Mutating a nanobody against a CheX-like protein

The target is a chemotaxis phosphatase CheX-like domain-containing protein from Virgisporangium: MTTHEMPQESDLWAITEMIWASYLDPLGENPLMAGAAPHKDDDVHGSVSVTGAWDGQVVVTFSQVAAQRATAALLGIDFEEVSSADVMDAVGELVNIIGGSVKSLMPQPTVLSLPSVRTGPPGELVGTEMLVLTGTWMEEPVSIAVLESADAYAGTGGTSR

The starting binder is a 116-residue nanobody: EVKLVESGGGLVQPGGSLRLSCAASGSNSDMARMGWYRQTPGKQRDLVADIRLSSVPKYGDSVKGRFTISRDNTKNTVYLQMNSLKPEDTAVYYCYGKGFGGPEYWGQGTQVTVSS

Predicted structure:
Amino acid sequence: MTTHEMPQESDLWAITEMIWASYLDPLGENPLMAGAAPHKDDDVHGSVSVTGAWDGQVVVTFSQVAAQRATAALLGIDFEEVSSADVMDAVGELVNIIGGSVKSLMPQPTVLSLPSVRTGPPGELVGTEMLVLTGTWMEEPVSIAVLESADAYAGTGGTSR
Amino acid sequence: EVKLVESGGGLVQPGGSLRLSCAASGSNSDMARMGWYRQTPGKQRDLVADIRLSSVPKYGDSVKGRFTISRDNTKNTVYLQMNSLKPEDTAVYYCYGKGFGGPEYWGQGTQVTVSS
């Protein structure tokens, strides 16, 4: 007997396609395509934590060009006008949107943290990768990872929320 | 629903100054960009200035050096300081706001008249 049906890869993909259609590519001209998403040392990472009945994290990773493209779309400005500060603001908003959608699929109640955004190589991920989506957007790598708390416990003990 | 409320317009002599303000109320999200457009009768609205959440400003060519835009993100309020005003600055000034991902909002407009 299951108490809650956990989301699957197809759910993450459906959320992502809806977010692209709503915020990043409303004309449908450049959809996100499944595929390998190799990372670079200057990628942009946005993350939010979910705590409560389920504990975990949502991490969205963009290449610099993909982050700038998303920023231009979200702010309604030309690509060449995008600044690094704009990217931080826009990726933060985007990970809030994605994280909120993922949170809605989890056992409730839960709360979503404020977003954290940084530039750099892949960070230390805390937790077990529950779901991972990788792909390209206009040939630029994008990934979304849903992690269940690292302290979700190969054994007993440890802190959890 | 987001509502933009403008203030600060009026009549001023050439060379004078005015300060416009516009507060966004409603929705819980910060505006990605806020700013001002102006319109004279029979013409389309022209950008005066806008400013991003990151506080990066953009100005129309005719106002560079004379007008300064700023924003207070804690109050969701944008300000336009207008100095060295000319008769050509006479127009209705509309507050403008853009949310992340598409929605755009306009204020009701405030008249600025520069006349001796």

The target site includes helical residues Tyr23, Ala73, Leu74 and Leu75, a loop bearing Gly76 and Ile77, and an acidic, largely helical stretch with Glu81, Asp86, Asp89 and Glu93. Numbering runs sequentially along each chain, not by an antibody scheme. All structures and binding effects here are computed, not measured. Each candidate is made from, and compared with, the working design, meaning the best one so far.

1. Is the nanobody a worse binder after A32F and K98F? Prediction: Yes, far worse. In the starting design, binder Ala32 in CDR1 and Lys98 in CDR3 both rest against target Leu75, and Lys98 also meets Gly76. The candidate cannot be placed reliably on the target. Two aromatic rings may crowd this patch, but neither mutation is tested alone.

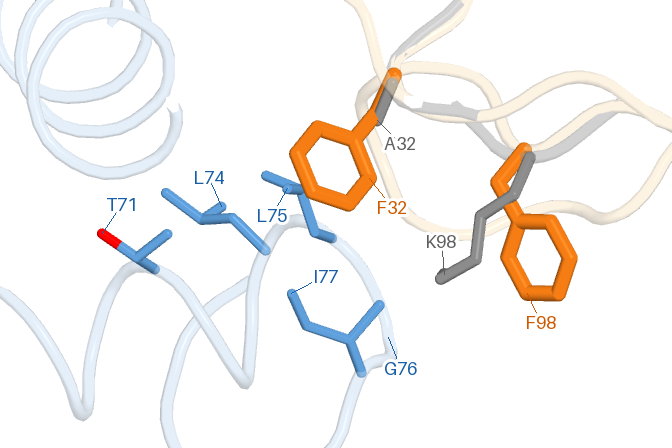
A32F and K98F overlaid on the earlier pose near target Leu74, Leu75 and Gly76, with old side chains gray, new ones orange and target residues blue. These views use one predicted model apiece and draw its polar contacts as dashes; the description keeps to bonds found in a majority of the models.

2. Should R52I leave binding intact, or change it? Prediction: Change it, much for the worse. Binder Arg52 in CDR2 forms a salt bridge with target Asp86 and a hydrogen bond to the backbone of Glu81. An isoleucine side chain can make neither, which probably explains why no dependable binding arrangement emerges.

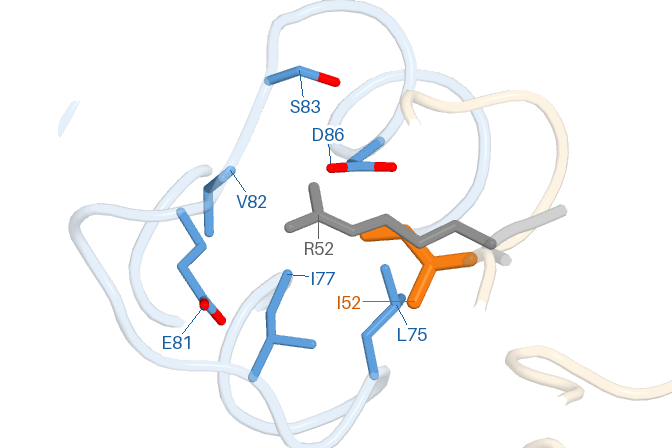
R52I overlaid on the earlier pose, beside target Glu81, Ser83 and Asp86.

3. What is the binding outcome of S54N? Prediction: Improved binding. Binder Ser54 in CDR2 touches target Ala85 and hydrogen-bonds to Asp86, while its backbone bonds to Asp89. Asn54 keeps the Ala85 and Asp86 contacts but loses the bond to Asp89. An amide suits acidic neighbours, yet these contacts do not explain the gain. S54N enters the working design.

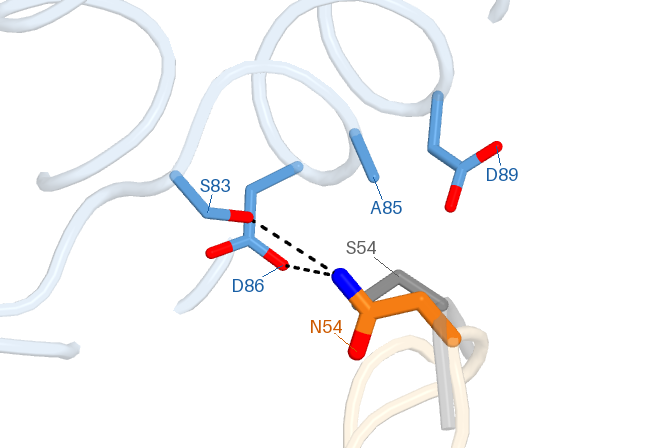
S54N with target Ala85, Asp86 and Asp89.

4. Which way does binding move with F100L and G101D? Prediction: Sharply downward. In CDR3, binder Phe100 lies against target Leu74, Leu75 and Glu93, and binder Gly101 shares a backbone-to-backbone hydrogen bond with Leu74. The candidate has no convincing fit. Leucine may cover the patch less well, while aspartate may strain the loop or repel the acidic surface.

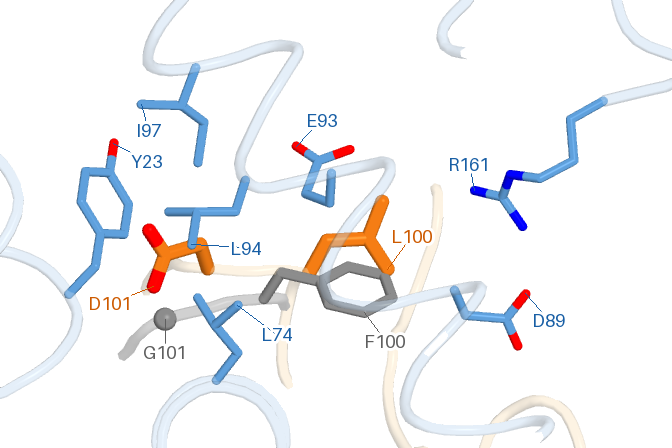
F100L and G101D overlaid on the earlier pose, near target Tyr23, Leu74 and Glu93.

5. Would R52S with F100Y make a stronger or a weaker candidate? Prediction: Much weaker, it seems. No trustworthy complex results. Serine lacks the reach and charge that link binder Arg52 to target Glu81 and Asp86, and tyrosine adds a hydroxyl to a ring lying against leucines. Losing arginine could be enough, so tyrosine's own effect remains unknown.

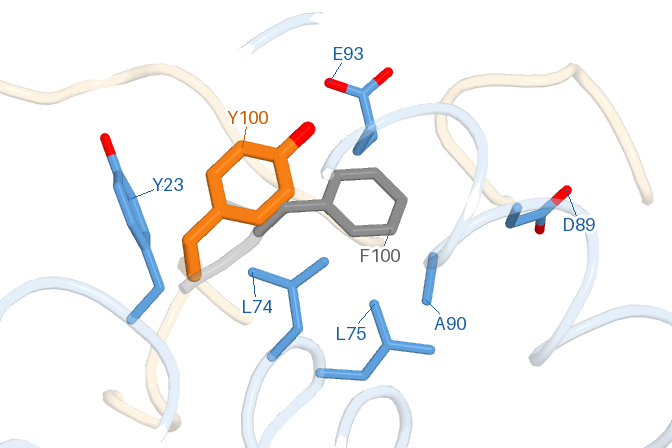
F100Y among target Leu74, Leu75 and Glu93.

6. Does R52K give a worse binder than the working design? Prediction: Yes, it binds worse. Binder Lys52 retains arginine's packing and salt bridge with target Asp86 but loses the hydrogen bond to the Glu81 backbone. The setback is milder than with isoleucine, suggesting that positive charge does part of the job and the backbone bond adds to it.

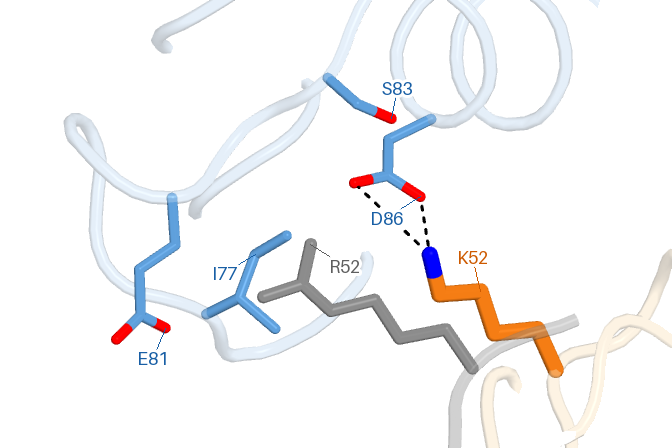
R52K beside target Glu81 and Asp86.

7. Should binding stay intact with N54W and F100W, or change? Prediction: It changes greatly, for the worse. Binder Asn54 ordinarily meets target Ala85 and Asp86, and binder Phe100 covers the leucine pair. With tryptophan at both positions, the nanobody's placement becomes uncertain. Either large ring might be too bulky for its space.

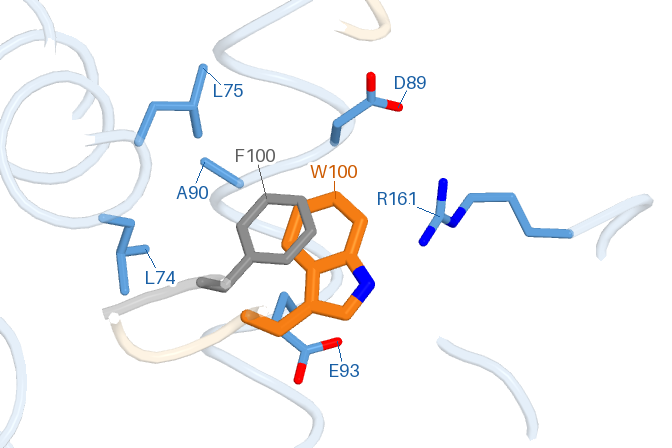
F100W overlaid on the earlier pose, near target Leu74, Leu75 and Glu93.

8. How is binding after R33L best described? Prediction: Severely impaired. Binder Arg33 in CDR1 hydrogen-bonds to the backbone of target Leu75 and Gly76 and leans on Ile77. The leucine candidate finds no reliable position. Backbone carbonyls where a helix gives way to a loop welcome hydrogen-bond donors, so a shorter, nonpolar side chain probably leaves them unpartnered.

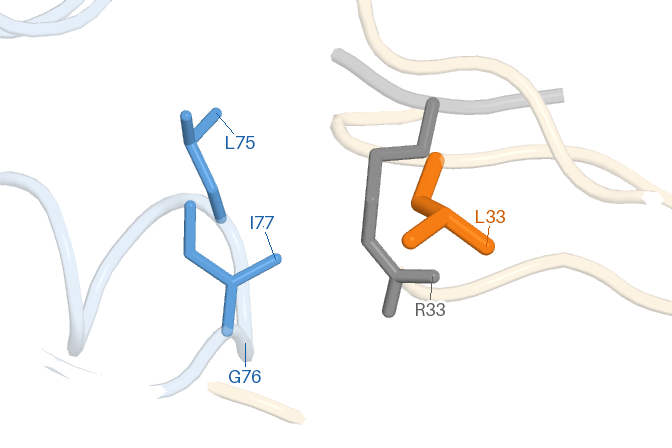
R33L beside target Leu75, Gly76 and Ile77.

9. In which direction do R52G and L53V move binding? Prediction: Far downward. Glycine removes the binder side chain that holds target Glu81 and Asp86, and valine shortens binder Leu53, which rests on target Asp89. No credible bound arrangement remains. Earlier results make position 52 the likelier cause, though valine may contribute.

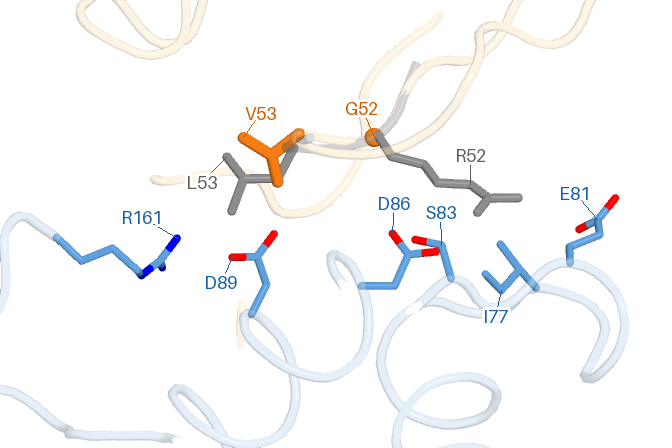
R52G and L53V overlaid on the earlier pose, near target Glu81, Asp86 and Asp89.

10. Is a candidate carrying L53W and K58G stronger or weaker? Prediction: Far weaker, apparently. In the working design, binder Leu53 contacts target Asp89 and binder Lys58 forms a salt bridge with target Glu81. The candidate's contacts cannot be assigned with confidence. Added bulk at 53, lost charge at 58, or both could be responsible.

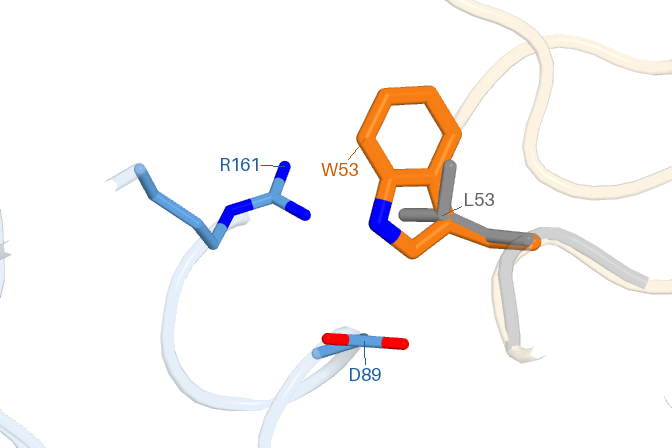
L53W overlaid on the earlier pose, with target Asp89 and Arg161.

11. Is binding worse after N54Q and F100K? Prediction: Yes, it is worse. Binder Gln54 gives up target Ala85 and Asp86 and only grazes Asp89. Binder Lys100 contacts target Tyr23 and Leu74 and forms a salt bridge with Glu93, but loses phenylalanine's contact with Leu75. Elsewhere, binder Leu53 gains target Leu75 and binder Ser55 bonds to Asp89, while binder Arg52 and Lys58 lose their bonds to Glu81 and binder Lys98 leaves Gly76. The new interactions seem not to repay those lost.

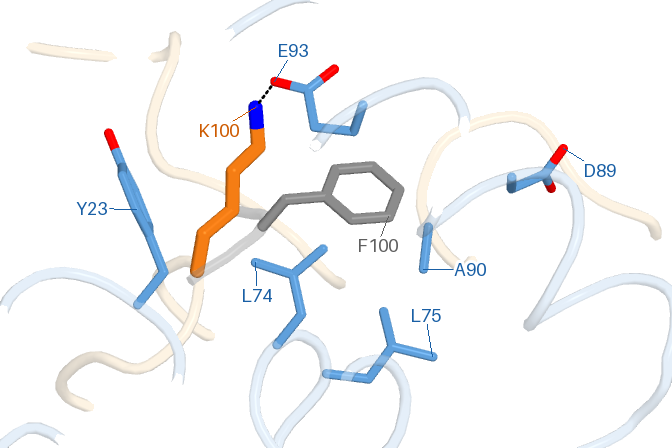
F100K among target Tyr23, Leu74, Leu75 and Glu93.

12. Should K98R preserve binding, or alter it? Prediction: Leave it about the same. Like lysine, binder Arg98 sits against target Leu75 and Gly76, and it adds hydrogen bonds to the backbone of Ala73 and Leu75. These bring no clear benefit, perhaps because they replace bonds to water. The working design keeps Lys98.

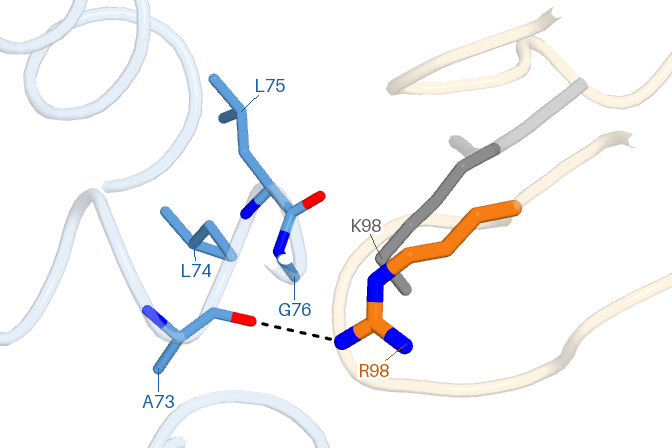
K98R beside target Ala73, Leu75 and Gly76.

13. What outcome follows R52V? Prediction: Greatly impaired binding. Valine cannot reproduce binder Arg52's salt bridge to target Asp86 or its bond to the Glu81 backbone, and the complex is poorly defined. As with isoleucine, a branched hydrocarbon appears ill suited to this acidic spot.

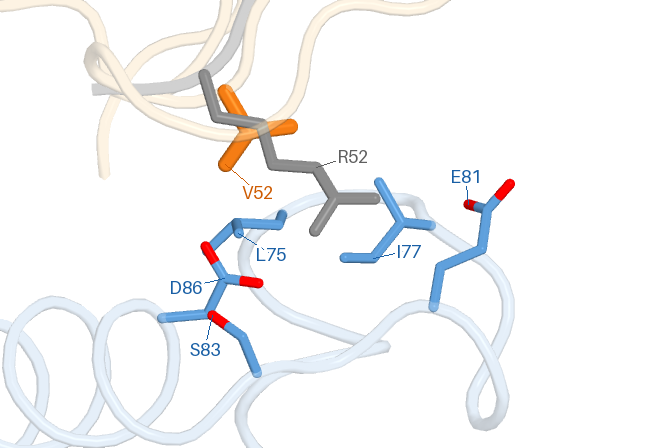
R52V overlaid on the earlier pose, near target Ile77, Glu81 and Asp86.

14. Where does binding go with N54S and P103R? Prediction: Steeply downward. Binder Asn54 contacts target Ala85 and Asp86, whereas binder Pro103 has no consistent partner. The candidate lacks a reliable fit. Since N54S simply restores the starting residue, suspicion falls on P103R. The contacts offer no explanation, but proline may help shape CDR3.

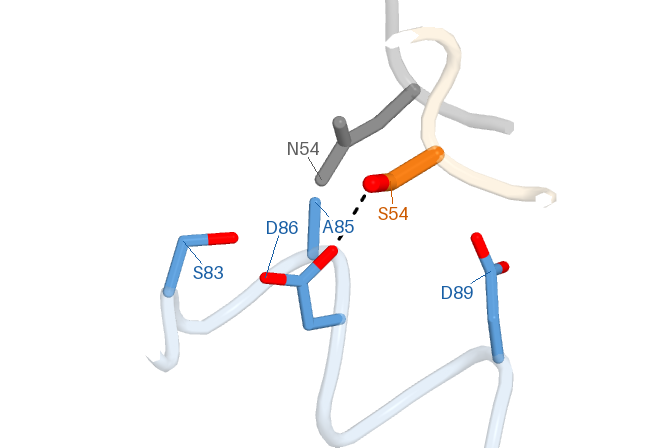
N54S with target Ala85, Asp86 and Asp89.

15. Would R52K with V56G be a stronger or a weaker candidate? Prediction: Stronger, it seems. This time binder Lys52 keeps both the salt bridge to target Asp86 and the bond to the Glu81 backbone, and also reaches Leu75. Binder Ser55 gains a hydrogen bond to Asp86 as binder Asn54 loses its own. Neither valine nor glycine at binder position 56 steadily touches the target. Because R52K alone is predicted to hurt, V56G appears to make the difference, possibly by letting CDR2 settle differently. Both mutations join the working design.

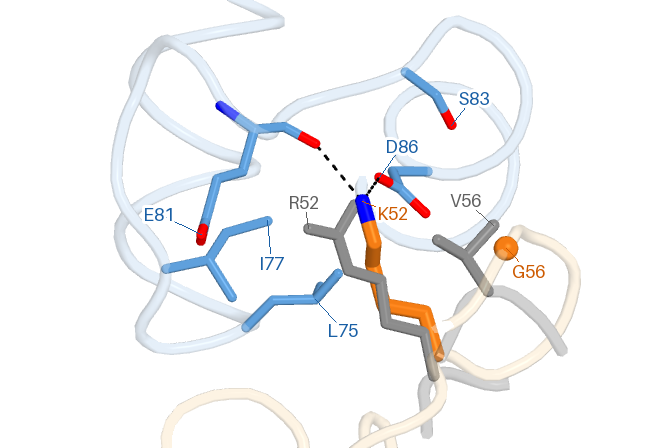
R52K and V56G with target Leu75, Glu81 and Asp86.

16. Do F100M and G101N make a worse binder than the working design? Prediction: Yes, by a wide margin. Binder Phe100 now spans target Leu74, Leu75, Asp89, Ala90 and Glu93, with binder Gly101 bonded to the Leu74 backbone. After mutation, no clear docking arrangement is found. Flexible methionine may replace the flat ring poorly, or the loop may need glycine; the pair does not separate these possibilities.

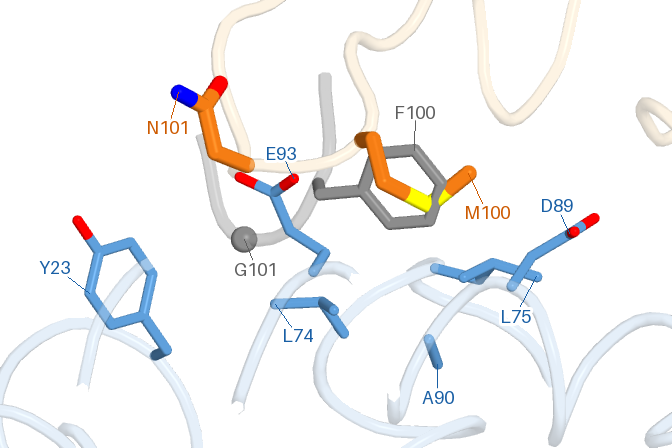
F100M and G101N near target Leu74, Leu75, Ala90 and Glu93.

17. Should N54S and K98R leave binding as it is, or change it? Prediction: Change it, for the better. Binder Asn54 now touches and hydrogen-bonds to target Asp89; Ser54 bonds to it through both side chain and backbone. Binder Lys98 touches only target Leu75, whereas Arg98 also meets Gly76 and bonds to the backbone of Ala73 and Leu75. Neither Ser54 nor Arg98 shows an advantage earlier, so the gain may depend on their pairing or on the altered CDR2. Both are kept.

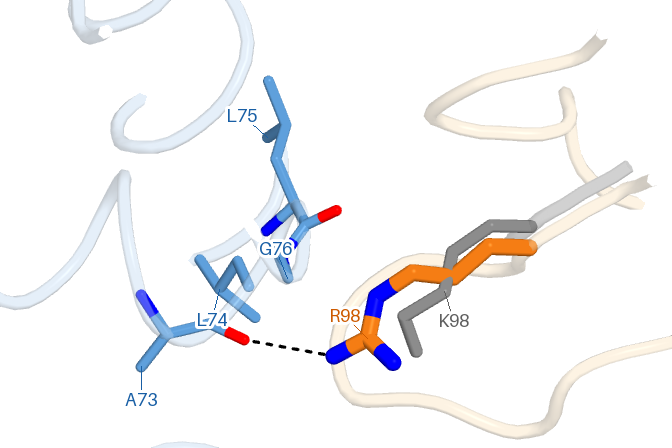
K98R with target Ala73, Leu74, Leu75 and Gly76.

The best design overall carries R52K, V56G and K98R, with position 54 back to serine: EVKLVESGGGLVQPGGSLRLSCAASGSNSDMARMGWYRQTPGKQRDLVADIKLSSGPKYGDSVKGRFTISRDNTKNTVYLQMNSLKPEDTAVYYCYGRGFGGPEYWGQGTQVTVSS

It is predicted to bind far better than the starting nanobody, with moderate confidence in the modelled interface.

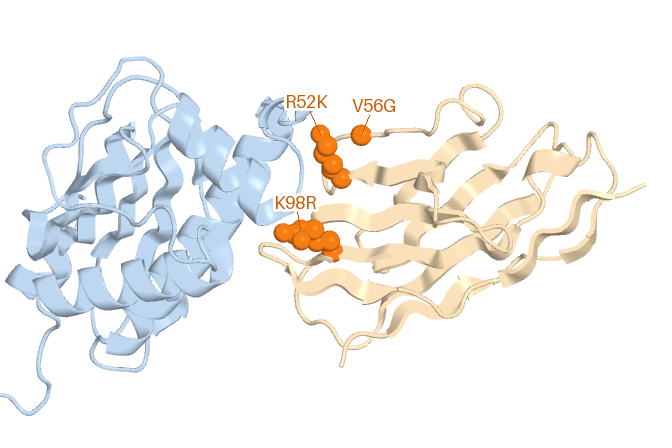
The whole final complex, with the target pale blue, the binder pale orange and side chains that differ from the start as orange spheres.

What does this target want from a binder? Around target Leu74 to Gly76, the predictions favor nonpolar packing bordered by hydrogen bonds to the backbone. Binder Phe100 and the small Ala32 supply packing, while Arg33 and the backbone of Gly101 supply bonds. Position 98 suits a long, basic side chain, with arginine in the best design.

Along the acidic stretch, the predictions favor positive charge at binder position 52, reaching both target Asp86 and the Glu81 backbone. Arginine serves, as does lysine when accompanied by Gly56. The best design also retains binder Lys58 opposite target Glu81 and binder Leu53 against Asp89, with small hydrogen-bond donors at 54 and 55 facing the aspartates.

The clearest things to avoid, by these predictions, are nonpolar replacements at binder positions 33 and 52. Adding bulky aromatics at 32, 53, 54 or 98, or replacing Lys58, Phe100, Gly101 or Pro103, also looks unfavorable, although that evidence comes from paired mutations.